# Side-chain swaps in a nanobody against a Rhizobium LprI family protein

A tryptophan stood out on the helical face of the target, a lysozyme inhibitor LprI family protein from Rhizobium. CDR1, CDR2 and the framework of the starting nanobody all converged on it.

Target sequence: MDKSDGSNAAWGGCGQQWLKREDDKLNATWKKVFEQATGQTKTDLLAEQRLWNTYKEGSCQLYANGDWGAERAVLDYVSCRAGVIDKRITDLESYGELFKGN

Starting nanobody: QVQLQESGGGLVQAGGSLRLSCVASGRTPDIIHRVWFRQAPGKERKFVAAISPHGDFEAESVKGRFTISRDNAKNTVHLQMNSLKPEDTAVYYCHSNVDTLGSSYWGKGTQVTVSS

Predicted structure:
Amino acid sequence: MDKSDGSNAAWGGCGQQWLKREDDKLNATWKKVFEQATGQTKTDLLAEQRLWNTYKEGSCQLYANGDWGAERAVLDYVSCRAGVIDKRITDLESYGELFKGN
Amino acid sequence: QVQLQESGGGLVQAGGSLRLSCVASGRTPDIIHRVWFRQAPGKERKFVAAISPHGDFEAESVKGRFTISRDNAKNTVHLQMNSLKPEDTAVYYCHSNVDTLGSSYWGKGTQVTVSS
């Protein structure tokens, strides 16, 4: 009998589900904030988001590179990536507030 | 430069409730989210629940029974655990990545024991 109760699969699945929820929130926030931007600000914001996405894709890889053991590779990678996404959502929301004040 | 301290663990009968707290101190403006993990004897740590300014997420095995919440004024996250089962017996750890490079912080854990 599987003593993990399927939790090893759900463990990896739970991490991916959480990251998907974070990605979905980022995308929704991005669309809302980008709609509010105009002129050169809109152009610059798009360029910034493209650079940020490249950073996100490379982020947290140090936890998954084999140097830290399997437990950290799973636990810390997911948490690290979620934090990267959360910070960007907060930053985009701040831009949205700025745009509303104009 | 962040310290996480869990509290609220203990011994409780099956069906009972406990409320765990995770207090963050130090350079806490860097804290973005808080995560609860648990580790039963002889098992790997398992995700329980996470909370950020943008929402919360609970593992399927605890959904409907556990609720994660924040008290930003006290830099504290709570895990309300209801309808506890012996399978919930574990050390519960608080975790966060708190900066732009994802520095990892872990508390020392709090023991939860659910007797039948």

That residue, target Trp18, lay against binder His33, Val35, Phe47, Ala50 and Phe57. CDR2 also reached the target helix bearing Asp86, while CDR3 met target Tyr63, Asp76 and Ser79.

All structures and binding outcomes here came from computation, not measurement. Each mutant was built on and compared with the template, meaning the best design up to that point. Numbering is sequential along each chain and follows no antibody scheme.

## F57R

F57R in CDR2 scored far below the template. The phenylalanine had rested against target Gln17, Trp18 and Arg21, and the mutant could not be placed reliably. Trading an aromatic ring for a positive charge beside Arg21 probably suited this patch poorly.

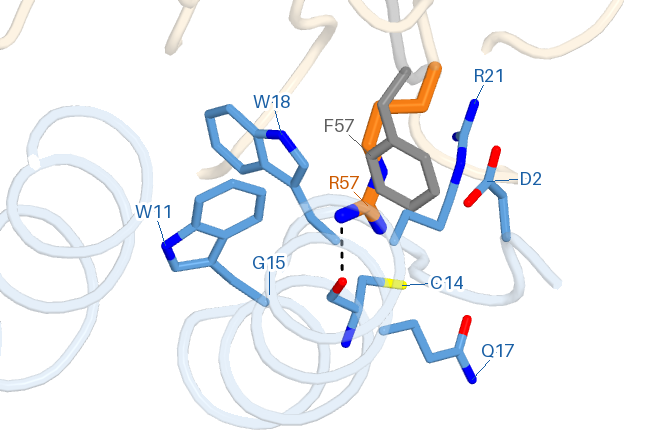
F57R near target Gln17, Trp18 and Arg21, with the old side chain gray, the new one orange and target residues blue. Here and below, any dashes link polar atoms that lie close in one sampled model; a bond that most other predictions lack is treated as absent in the text.

## D56H and S104E

Together, D56H in CDR2 and S104E in CDR3 were expected to reduce affinity sharply. Binder Asp56 had hydrogen-bonded through its backbone to target Arg21, and binder Ser104 had bonded to target Asp76. No dependable binding mode emerged. Glutamate may have been repelled by Asp76, but neither swap was tested alone.

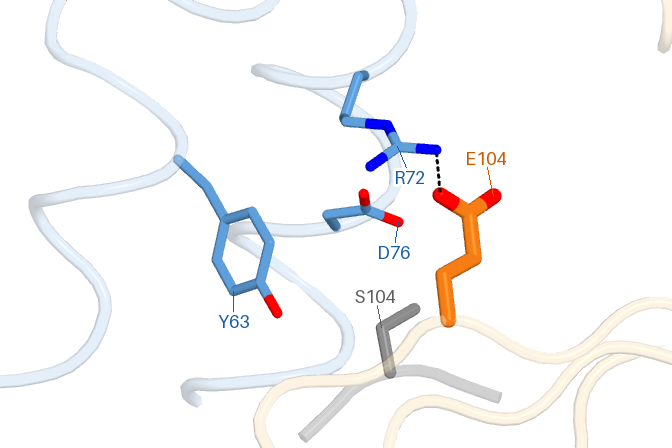
S104E with target Tyr63, Arg72 and Asp76.

## G102M

The CDR3 swap G102M scored level with the template and was not kept. The glycine's backbone hydrogen bond to target Tyr63 gave way to methionine contact with target Trp68, and binder His54 lost its backbone bond to target Lys25. The new nonpolar contact may have offset those losses.

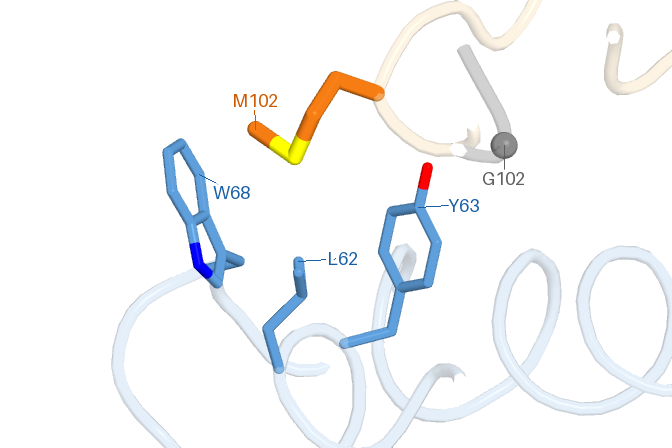
G102M near target Leu62, Tyr63 and Trp68, with the old binder laid onto the new pose.

## H33N and S52R

Pairing H33N in CDR1 with S52R in CDR2 gave a mutant that scored below the template. Binder His33 had touched target Trp18 and hydrogen-bonded to the backbone of target Ser79, while binder Ser52 had bonded to target Asp86. The mutant's placement was uncertain, so crowding by the long arginine remained only a possible cause.

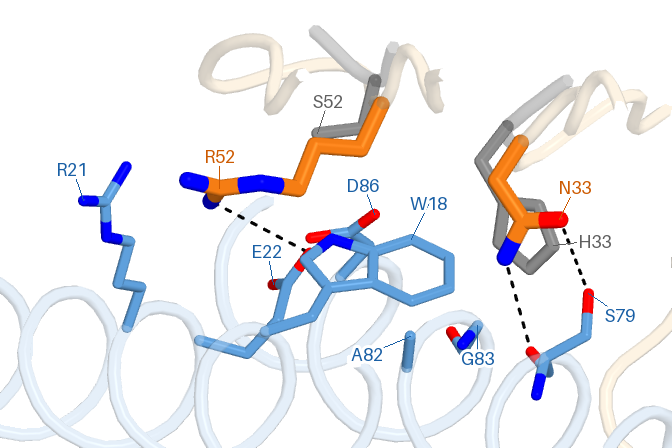
S52R and H33N among target Trp18, Glu22, Ser79 and Asp86.

## N97L

N97L in CDR3 left predicted affinity about unchanged, and the template stayed. The asparagine had hydrogen-bonded to target Ser79 and lain against both it and Cys80. Leucine, which has no polar side-chain group, kept only Cys80, suggesting that the hydrogen bond was replaceable.

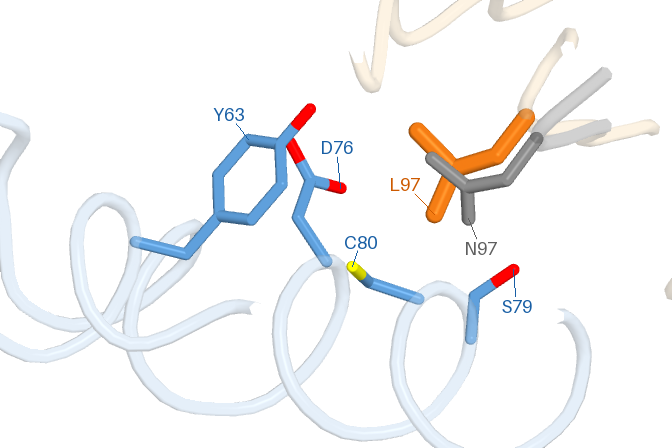
N97L with target Tyr63, Asp76, Ser79 and Cys80.

## N97F

At the same position, N97F scored above the template and replaced it. Phenylalanine also gave up the hydrogen bond, but its ring spanned target Tyr63, Asp76, Ser79 and Cys80. That wider coverage, including an aromatic partner, plausibly supplied what leucine had not.

Elsewhere, binder Val35 gained contact with target Trp11, and binder Phe37 and Phe47 engaged target Ala10. Framework Arg45 lost its salt bridge to target Glu71 and its contact with Leu75.

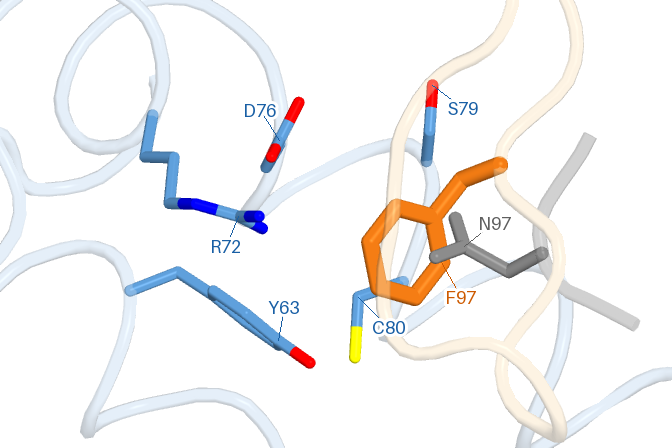
N97F with target Tyr63, Asp76, Ser79 and Cys80.

## I32Y and P53R

Combining I32Y in CDR1 with P53R in CDR2 was expected to reduce affinity. The isoleucine had leaned on target Asp86 and Lys87, whereas tyrosine found no lasting partner. The proline had only grazed Asp86, and arginine reached target Thr90. Binder His33 lost its hold on target Ser79, and binder Asp99 its salt bridge to Lys87, so a displaced CDR1 may have contributed.

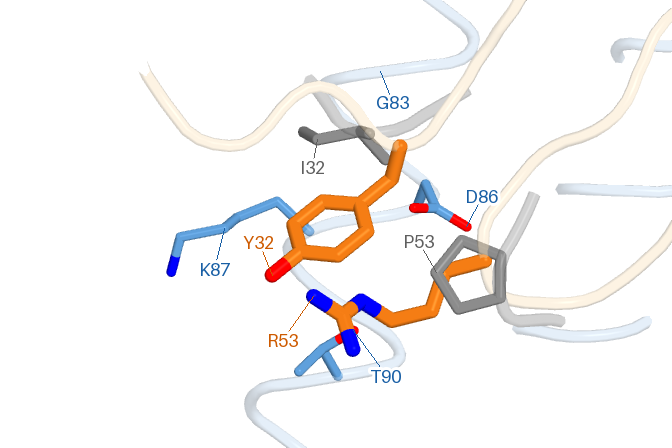
I32Y and P53R beside target Asp86, Lys87 and Thr90.

## I32Y and H33N

The CDR1 pair I32Y and H33N scored below the template. Tyrosine kept target Lys87 but not Asp86. Asparagine kept target Trp18 but lost the histidine's contacts with Ser79 and Ala82, and binder His54 no longer bonded to target Glu93. The thinner CDR1 footprint was a plausible cause, though the swaps could not be separated.

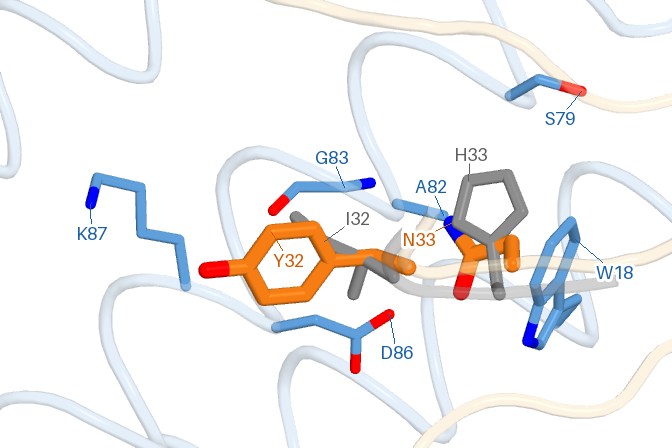
H33N and I32Y with target Trp18, Ser79, Asp86 and Lys87.

## H33N, G55T and E58Y

A mutant carrying H33N in CDR1 with G55T and E58Y in CDR2 scored far above the template, and all three swaps were carried forward. Where glycine had made no stable contact, binder Thr55 hydrogen-bonded to target Trp18 and Glu22. Binder Asn33 retained Trp18 and, this time, the bond to the backbone of target Ser79. Binder Ser52 gained a bond to Glu22, while His54 lost one to target Thr90.

Neither residue at binder position 58 engaged the target steadily. The threonine hydroxyl offered the most visible explanation, but no mutant isolated it.

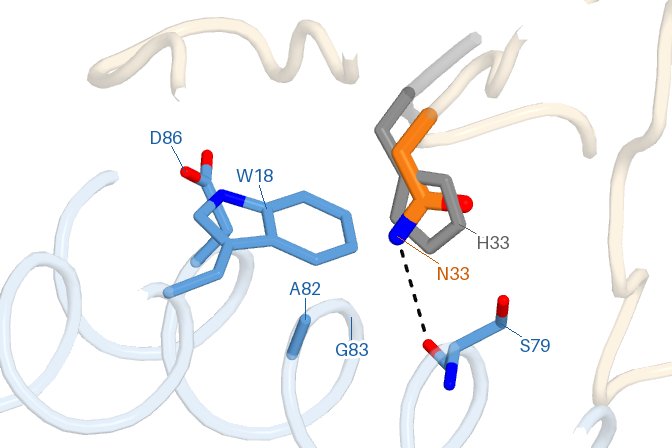
H33N with target Trp18, Ser79 and Ala82.

## V35Y and S104D

A large reduction in affinity was expected from V35Y in CDR1 with S104D in CDR3. Tyrosine preserved the valine's contacts with target Trp11 and Trp18 and added a hydrogen bond to Ser79. Aspartate lost the serine's bond to target Asp76 and merely brushed Arg72. Bulk beside the tryptophans, like charges near Asp76, or both could have been responsible.

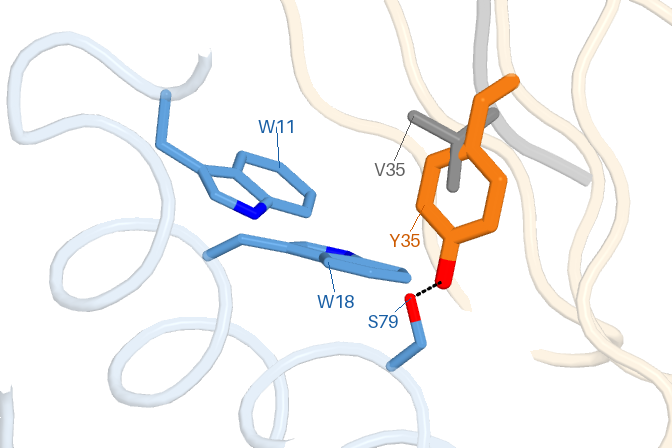
V35Y with target Trp11, Trp18 and Ser79.

## P53R and D99L

P53R in CDR2 with D99L in CDR3 was expected to enhance affinity, and this mutant became the template. Leucine surrendered the aspartate's salt bridge with target Lys87 but settled against Cys80, Gly83, Val84 and Lys87, a largely nonpolar stretch of target helix. Binder Arg53 replaced the proline's contact with target Asp86 by a backbone hydrogen bond, and binder Ile32 regained Asp86.

Burying the leucine may have outweighed the salt bridge, although the credit belonged to the pair.

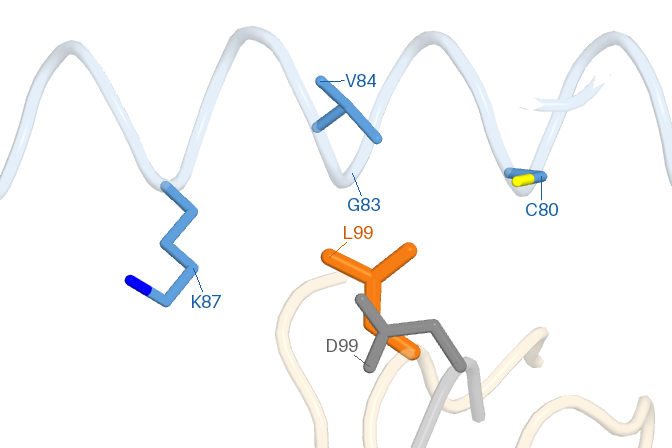
D99L with target Cys80, Gly83, Val84 and Lys87.

## F97A

With F97A in CDR3, the design scored below the template. Alanine still touched target Asp76, Ser79 and Cys80 but no longer reached Tyr63, whose hydrogen bond to the binder backbone moved from Gly102 to Ser103. This supported the inference that the ring mattered for its reach to Tyr63, which asparagine and leucine had also lacked.

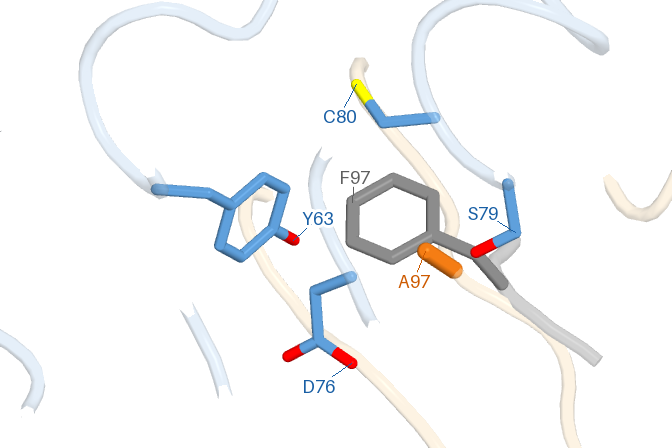
F97A with target Tyr63, Asp76, Ser79 and Cys80.

## H54N and G102I

H54N in CDR2 and G102I in CDR3 were jointly expected to reduce affinity. Asparagine hydrogen-bonded to target Asp86 and Thr90 but lost the histidine's reach to Lys25 and Glu93. Isoleucine kept the glycine's backbone bond to target Tyr63, while binder Ile32 came away from target Gly83, Asp86 and Lys87. The new hydrogen bonding apparently did not repay the lost packing.

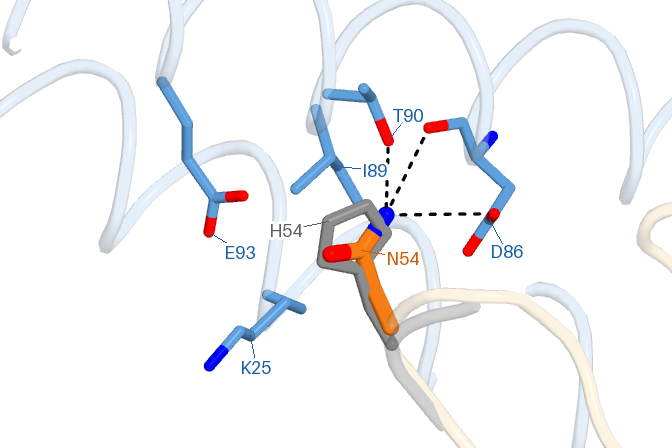
H54N among target Lys25, Asp86, Ile89, Thr90 and Glu93.

## N33T, T55S and D56T

The mutant with N33T in CDR1 and T55S and D56T in CDR2 scored below the template. Binder Thr33 touched target Trp18 and Ala82 but lacked the bond to Ser79. Binder Ser55 kept the hydrogen bonds to target Trp18 and Glu22 yet no longer nestled against Glu22 or Lys25. Binder Thr56 held the backbone bond to target Arg21 without the salt bridge. Any of these losses could have mattered.

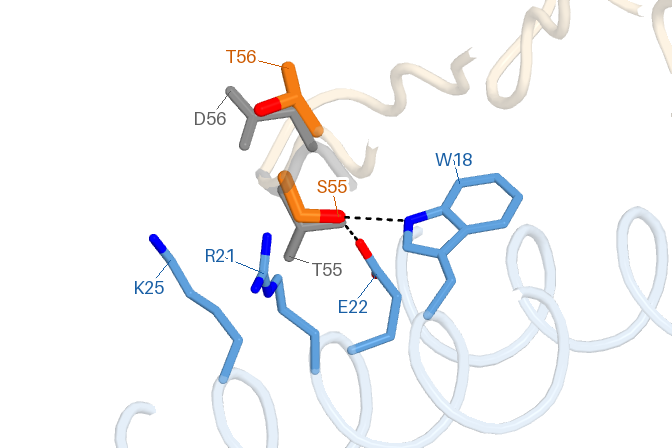
T55S and D56T with target Trp18, Arg21, Glu22 and Lys25.

## A50I and A59G

The CDR2 swaps A50I and A59G together scored far below the template. Isoleucine touched target Trp18 as alanine had, and glycine lost only a faint contact with target Cys14, which hardly explained so large a drop. Binder Ile32, Val35 and Phe37 parted from target Lys87, Trp18 and Ala10 respectively, hinting that added bulk or a looser backbone had disturbed the fit.

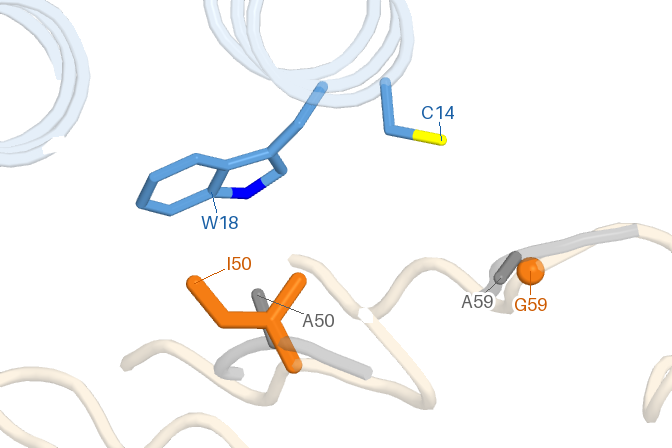
A50I and A59G with target Cys14 and Trp18.

## V35S

On its own, V35S in CDR1 was expected to reduce affinity. Valine had touched target Trp11 and Trp18, whereas serine held neither, probably being too small and polar for those rings. Binder His95 also lost its hydrogen bond to target Ser79.

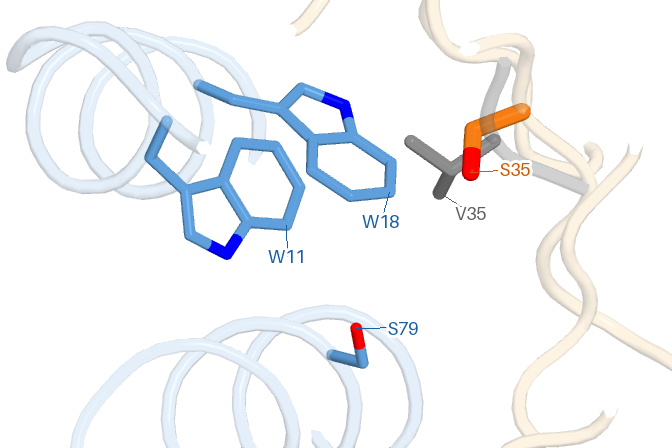
V35S with target Trp11, Trp18 and Ser79.

## H33N, P53R, G55T, E58Y, N97F and D99L together

The best design overall was the template carrying these six swaps. It scored far above the starting nanobody, and its interface was predicted with confidence.

Final nanobody: QVQLQESGGGLVQAGGSLRLSCVASGRTPDIINRVWFRQAPGKERKFVAAISRHTDFYAESVKGRFTISRDNAKNTVHLQMNSLKPEDTAVYYCHSFVLTLGSSYWGKGTQVTVSS

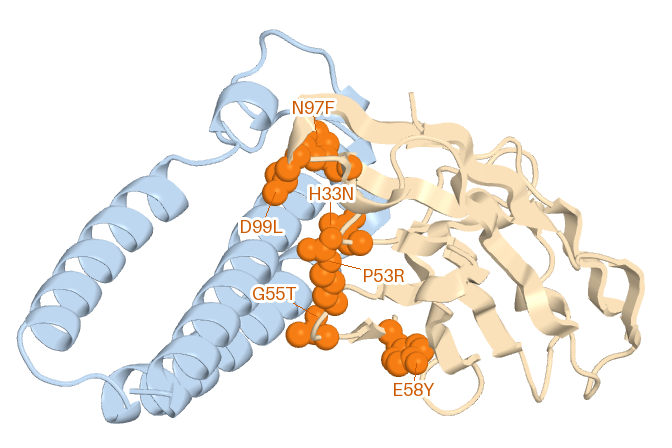
The final complex, with the target pale blue, the binder pale orange and side chains that differ from the start as orange spheres.

## What the target wanted from a binder

Around target Trp11 and Trp18, the predictions favored a close nonpolar fit from binder Val35, Phe37, Phe47, Ala50 and Phe57. In CDR3 they favored an aromatic ring at 97 that reached target Tyr63. Positions 35, 57 and 97 had the firmest support, because single swaps changed the outcome there.

Combined swaps pointed to leucine at binder 99 beside target Val84, threonine at 55 bonding to target Trp18 and Glu22, and histidine at 54 spanning target Lys25 and Glu93. The favored binder also kept Ile32 against target Asp86 and Lys87, Asp56 paired with target Arg21, and compact hydrogen-bonding side chains at 33, 52 and 104.

The predictions disfavored arginine at binder 57 and serine at 35. Less certainly, since these came only in combinations, they argued against larger side chains at 32, 35, 50 and 52, and against an acidic residue at 104 near target Asp76.